# Mutating a nanobody against an Enterococcus PqqD family protein

The target is a PqqD family protein from Enterococcus: MRLNGELAYEKLGNDLYLSLNDEIYLLDNEVSIYIFELLKTNVALSHVKEKVLIRFADSGDYSNEEKEKYITEFISDLINNQILLQDQVNQ

The starting nanobody, numbered sequentially rather than by an antibody scheme: QVQLQESGGGLVQPGGSLRLSCAASGTLVADDLMGWYRQAPGKERELVASITATGILRYAESVEGRFTISRDNVKNTLYLQMNSLKPEDTAMYYCRDDNNESWGQGTQVTVSS

All structures and outcomes here are computed predictions, and none comes from a binding experiment.

## Step 1: Thr54Pro and Arg58Lys

What happens when the nanobody's CDR2 takes Thr54Pro and Arg58Lys together?

Result: Computed binding goes down sharply, and the starting sequence remains the working design. Its Thr54 lies against the target's helical Tyr70, Glu73 and Phe74 and hydrogen-bonds to Asp77, while its Arg58 rests on target Tyr25 and forms a salt bridge with Glu23. The variant cannot be placed reliably, and either mutation could be responsible.

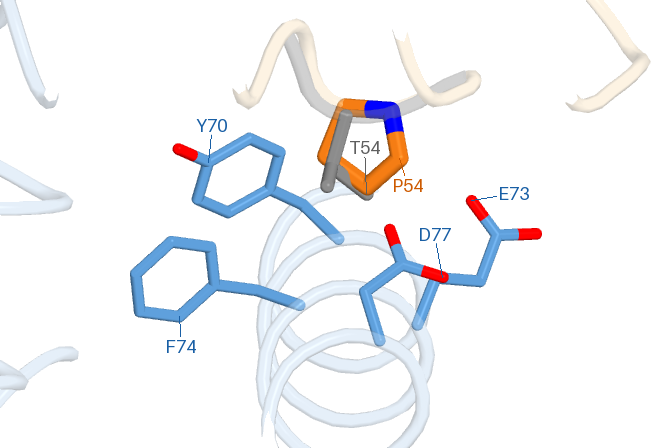
Thr54Pro, with the old side chain in gray, the new one in orange, and target Tyr70, Glu73, Phe74 and Asp77 in blue. In every panel, a dashed line is a polar contact in that particular model; a bond that most other predictions lack is treated as absent in the text.

## Step 2: Leu57Met

How does the design respond to Leu57Met in CDR2?

Result: It ranks better, and Met57 joins the working design. Both residues make a backbone hydrogen bond with the target's strand residue Leu26 and lie against it. Methionine also reaches target Asp28, so its longer, more flexible side chain probably accounts for the gain.

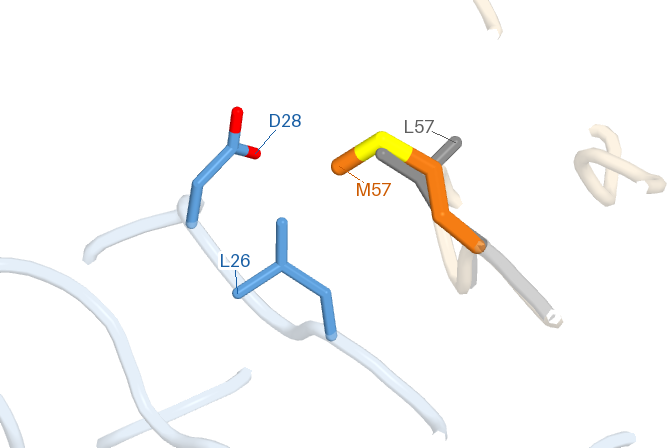
Leu57Met beside target Leu26 and Asp28.

## Step 3: Thr54Pro and Arg58Lys with Met57

With Met57 in place, what do Thr54Pro and Arg58Lys do?

Result: The variant ranks far worse and is set aside. Lys58 keeps arginine's contacts, including the salt bridge to target Glu23 and a hydrogen bond to Asn81. Pro54 still sits on the target helix but loses threonine's hydrogen bond to Asp77 and its backbone hydrogen bond to Tyr70, making proline the likelier cause.

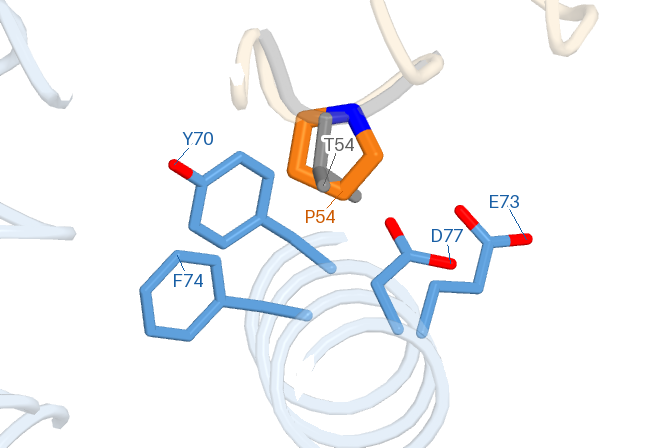
Thr54Pro with target Tyr70, Glu73, Phe74 and Asp77.

## Step 4: Ala53Gly and Tyr59Glu

What follows from combining Ala53Gly and Tyr59Glu in CDR2?

Result: The nanobody is predicted to bind much worse, so neither is kept. Ala53 has no stable contact, and Gly53 only grazes target Asp77. Glu59 retains the backbone hydrogen bond to target Ile24, but the nanobody's framework Glu64 loses its contact with that residue. Glycine may loosen the loop, or glutamate may be a poor substitute for a ring near this acidic stretch of the target.

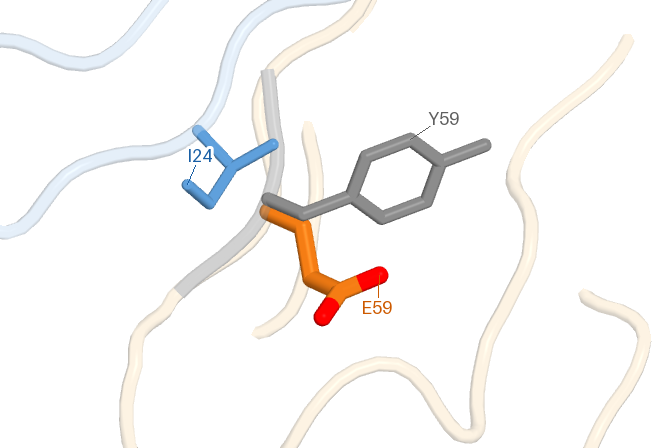
Tyr59Glu next to target Ile24.

## Step 5: Thr52Arg and Thr54Met

How do the longer CDR2 side chains of Thr52Arg and Thr54Met fare?

Result: Computed binding falls steeply, and the working design stands. Both threonines hydrogen-bond to target Asp77, whereas the variant has no dependable modelled position. Arginine could in principle pair with aspartate, but short hydroxyl side chains may fit this site more closely.

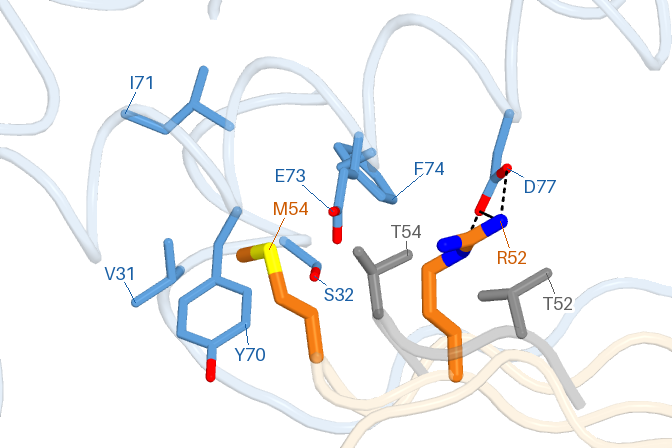
Thr52Arg and Thr54Met amid target residues including Tyr70, Glu73, Phe74 and Asp77.

## Step 6: Thr54Asn and Ile56Trp

What is the effect of Thr54Asn with Ile56Trp, also in CDR2?

Result: The pair ranks far worse and is dropped. Ile56 nestles among target Tyr25, Leu27, Phe74, Asp77 and Leu78, a largely hydrophobic patch between strand and helix. No trustworthy arrangement emerges for the variant. Tryptophan may be too bulky, and asparagine may fail to reproduce threonine's hydrogen bonding.

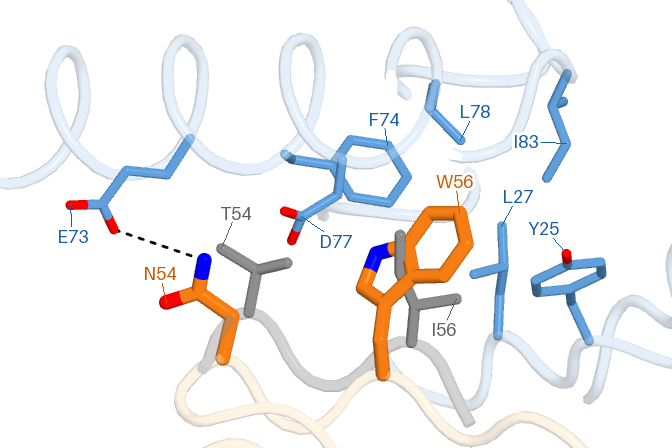
Thr54Asn and Ile56Trp with target residues including Tyr25, Leu27, Phe74 and Asp77.

## Step 7: Asn100Arg

Where does Asn100Arg, in CDR3, leave the ranking?

Result: It is about the same, and the working design keeps Asn100. Neither side chain makes steady contact with the target, which probably explains why the added charge matters so little.

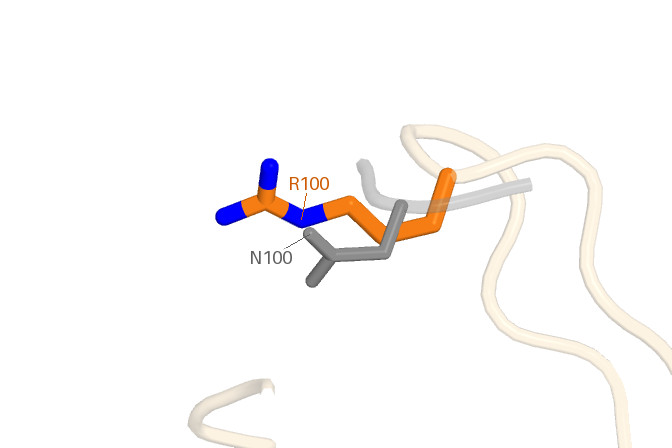
Asn100Arg, with no target residue near enough to draw.

## Step 8: Ile56Ser and Tyr59Val

What happens when Ile56Ser and Tyr59Val shrink two CDR2 side chains?

Result: Predicted binding is much weaker, and both are discarded. The working design has Ile56 in the hydrophobic patch and Tyr59 paired through its backbone with target Ile24, but the variant's placement is uncertain. Polar serine may leave the patch poorly covered, and losing the ring at 59 could also matter.

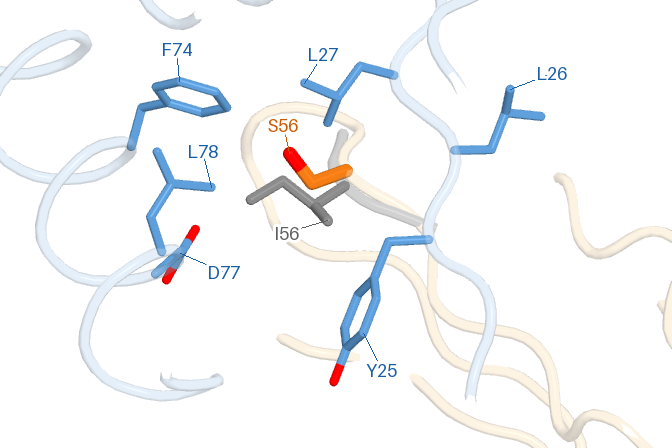
Ile56Ser laid onto the earlier design's pose, near target residues including Tyr25, Leu27, Phe74 and Leu78.

## Step 9: Ile56Tyr and Met57Ser

How does the neighbouring pair Ile56Tyr and Met57Ser perform?

Result: It ranks far below the working design, which is retained. The variant cannot be positioned with confidence. Tyrosine may crowd isoleucine's site by target Leu27 and Phe74, while serine is probably too short to cover target Leu26 and Asp28 as methionine does.

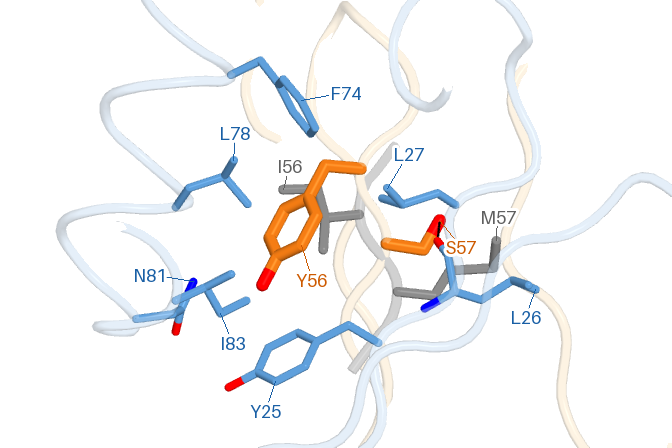
Ile56Tyr and Met57Ser among target residues including Tyr25, Leu26, Leu27 and Phe74.

## Step 10: Thr54Pro

What does Thr54Pro do alone?

Result: Computed binding drops a long way, so Thr54 stays. Proline by itself is enough to leave the modelled complex unreliable. It has no hydroxyl to offer target Asp77, and its ring may also distort the loop.

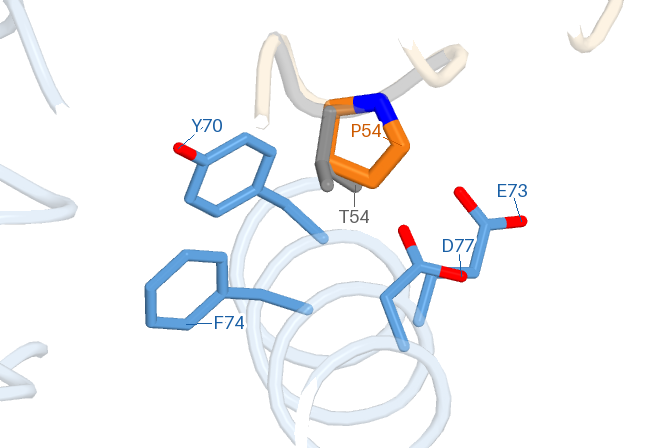
Thr54Pro near target Tyr70, Glu73, Phe74 and Asp77.

## Step 11: Arg58Phe

What comes of exchanging a charge for a ring with Arg58Phe?

Result: The design is predicted to bind far worse, and the mutation is rejected. Arg58 forms a salt bridge with target Glu23 and a hydrogen bond with Asn81. A phenylalanine side chain can make neither, which may be why no convincing complex is predicted.

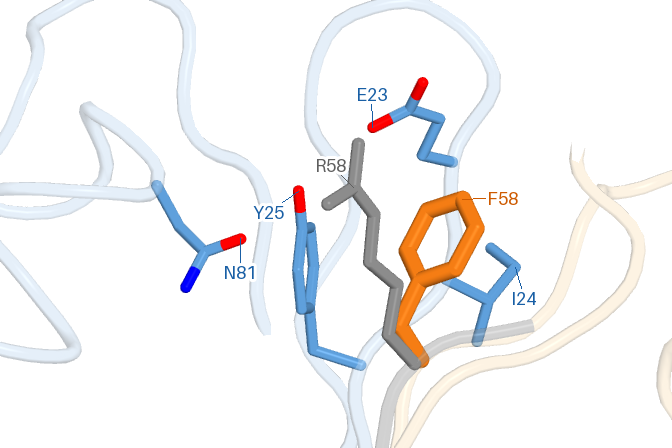
Arg58Phe with target Glu23, Ile24, Tyr25 and Asn81.

## Step 12: Thr54Val

How does Thr54Val, which swaps a hydroxyl for a methyl group, compare?

Result: It ranks much worse and is not adopted. Val54 still touches target Glu73 and Phe74 but loses the hydrogen bond to Asp77 and all contact with Tyr70. Because valine has nearly the shape of threonine, the hydroxyl appears to be the important feature.

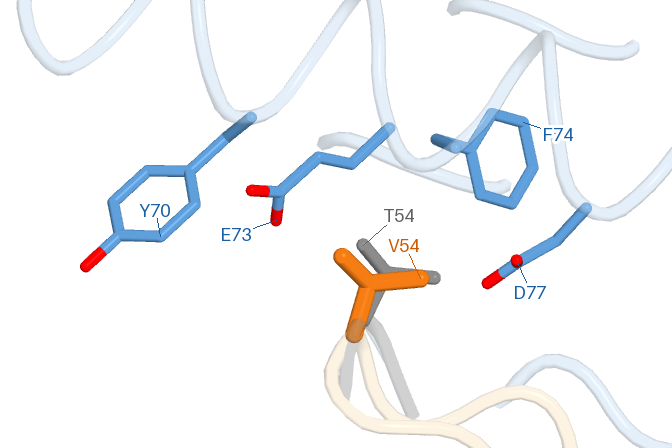
Thr54Val beside target Tyr70, Glu73, Phe74 and Asp77.

## Step 13: Tyr59Arg

What happens when Tyr59Arg adds a positive charge to CDR2?

Result: Computed binding goes down heavily, leaving the working design unchanged. The backbone hydrogen bond with target Ile24 survives, so the contacts do not explain the loss. A preference for an aromatic side chain here is one possibility.

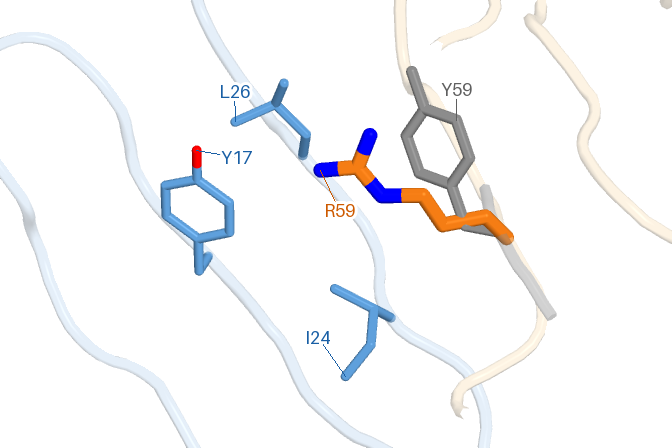
Tyr59Arg near target Tyr17, Ile24 and Leu26.

## Step 14: Ile56Val

What is the effect of trimming one carbon with Ile56Val?

Result: Predicted binding is roughly level, and Ile56 is retained. Valine keeps the contacts with target Leu27 and Phe74 while giving up Tyr25, Asp77 and Leu78. This suggests that Leu27 and Phe74 are the part of the patch most worth covering.

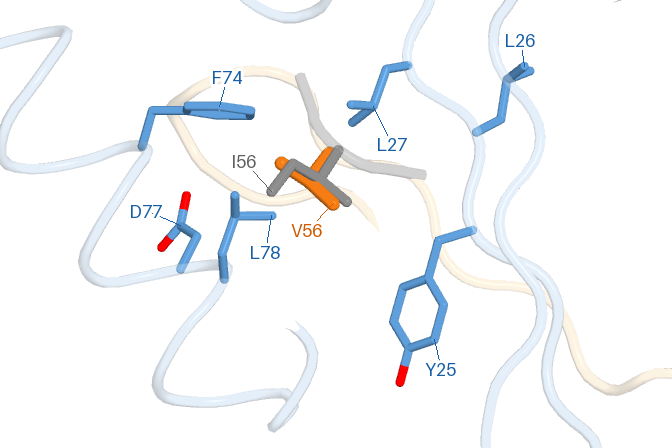
Ile56Val with target Tyr25, Leu26, Leu27, Phe74, Asp77 and Leu78.

## Step 15: Arg58Lys and Tyr59Phe

How do Arg58Lys and Tyr59Phe fare together?

Result: Computed binding goes up, and both enter the working design. Lys58 preserves the contacts with target Glu23, Tyr25 and Asn81, and Phe59 keeps the backbone bond to Ile24. Elsewhere, the nanobody's Glu61 gains contact with target Ile24, while its Ile56 loses contact with target Tyr25. Keeping the charge and the ring may make the pair acceptable, but the gain has no clear explanation and cannot be assigned to either mutation.

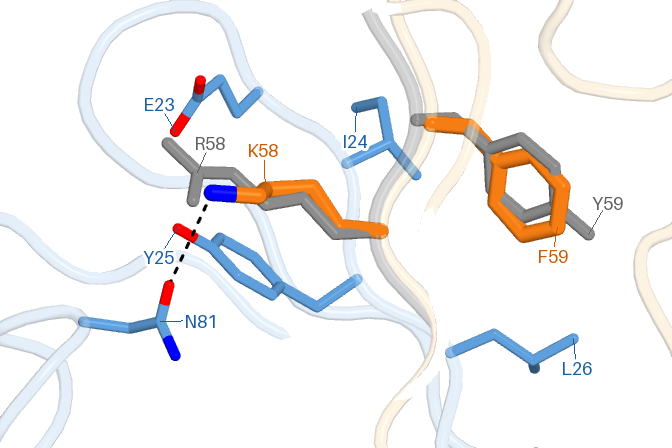
Arg58Lys and Tyr59Phe alongside target Glu23, Ile24, Tyr25, Leu26 and Asn81.

## Step 16: Gly55Lys and Ile56Val

What follows when Gly55Lys accompanies Ile56Val in CDR2?

Result: The nanobody is predicted to bind better, and both are carried forward. Gly55 only brushes target Leu26, whereas Lys55 lies against the target's loop residue Asp28 and forms a salt bridge with it. Val56 holds target Leu27 and Phe74 but releases Asp77 and Leu78, and framework Glu61 no longer rests on target Asp22 or Ile24. Since Ile56Val alone makes little difference in step 14, lysine is the likelier source of the gain.

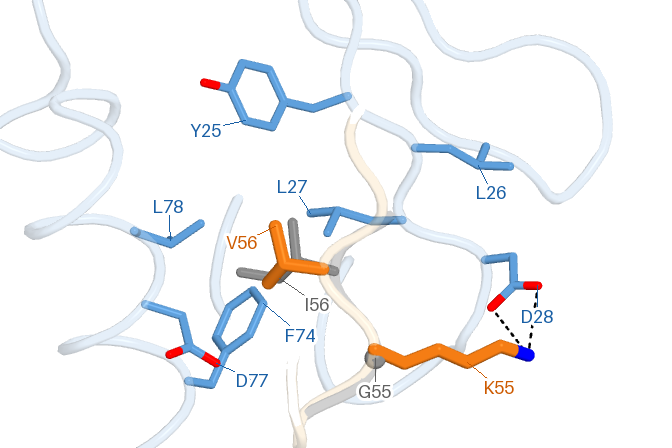
Gly55Lys and Ile56Val with target residues including Leu26, Leu27, Asp28 and Phe74.

## Step 17: Lys55Met

How does the design respond to Lys55Met, an uncharged replacement of similar length?

Result: It ranks worse, so Lys55 remains. Methionine loses the salt bridge and merely skims target Leu26, Leu27, Asp28 and Asn29. This supports the idea that the positive charge contributes something that length alone does not.

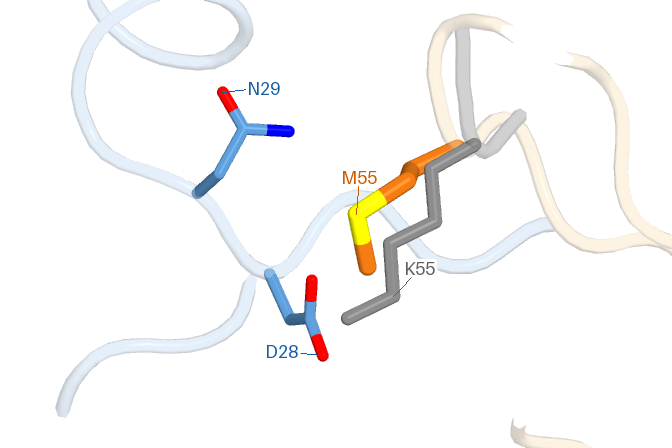
Lys55Met beside target Asp28 and Asn29.

## Step 18: Thr52Ile and Ala53Gly

What do Thr52Ile and Ala53Gly do in combination?

Result: Computed binding goes down greatly, and neither is kept. Thr52 hydrogen-bonds to target Asp77, which Ala53 lightly touches, but the variant has no reliable placement. Isoleucine's lack of a hydroxyl and glycine's flexibility are both plausible causes.

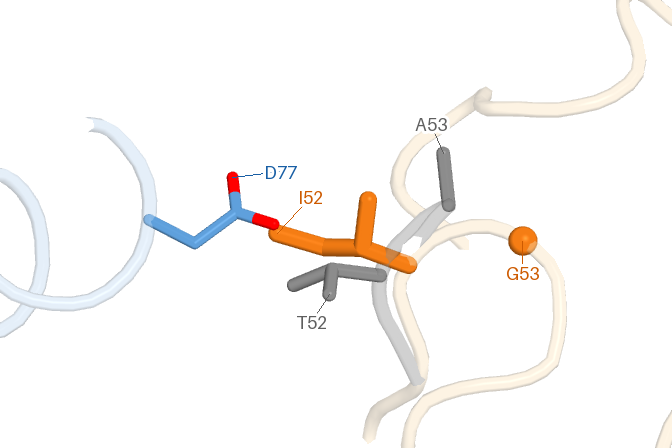
Thr52Ile and Ala53Gly laid onto the earlier design's pose, with target Asp77.

## What this target wants from a binder

The best design comes from step 16 and ranks far better than the start. It carries Gly55Lys, Ile56Val, Leu57Met, Arg58Lys and Tyr59Phe: QVQLQESGGGLVQPGGSLRLSCAASGTLVADDLMGWYRQAPGKERELVASITATKVMKFAESVEGRFTISRDNVKNTLYLQMNSLKPEDTAMYYCRDDNNESWGQGTQVTVSS

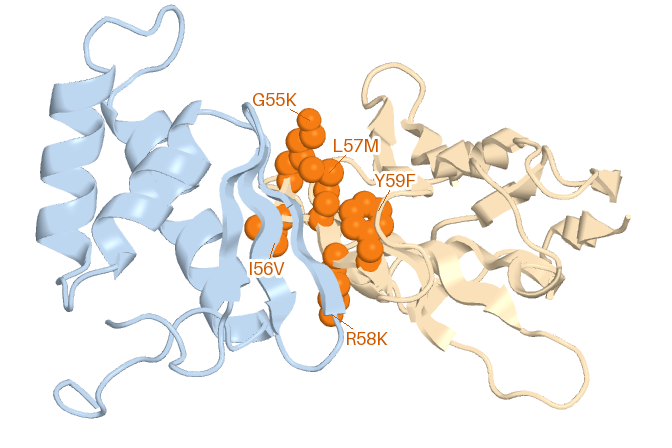
The final complex, with the target in pale blue, the nanobody in pale orange and the side chains that differ from the start as orange spheres.

The predictions favor an interface carried by CDR2, with the backbone of nanobody positions 57 and 59 bonded to target Leu26 and Ile24. Against the target helix, they favor threonines at 52 and 54 that hydrogen-bond to Asp77, with firmer evidence for 54. Position 56 suits a compact hydrophobic side chain, valine or isoleucine, against target Leu27 and Phe74.

The target's acidic residues are best met by positive charges: lysine at 55 for Asp28, and lysine or arginine at 58 for Glu23. Methionine is preferred to leucine at 57, and an aromatic ring is favored at 59.

The predictions argue against proline or valine at 54, methionine at 55, phenylalanine at 58 and arginine at 59. Large aromatics or serine at 56, glycine at 53 and replacements for Thr52 also look unfavorable, although these appear only alongside other mutations.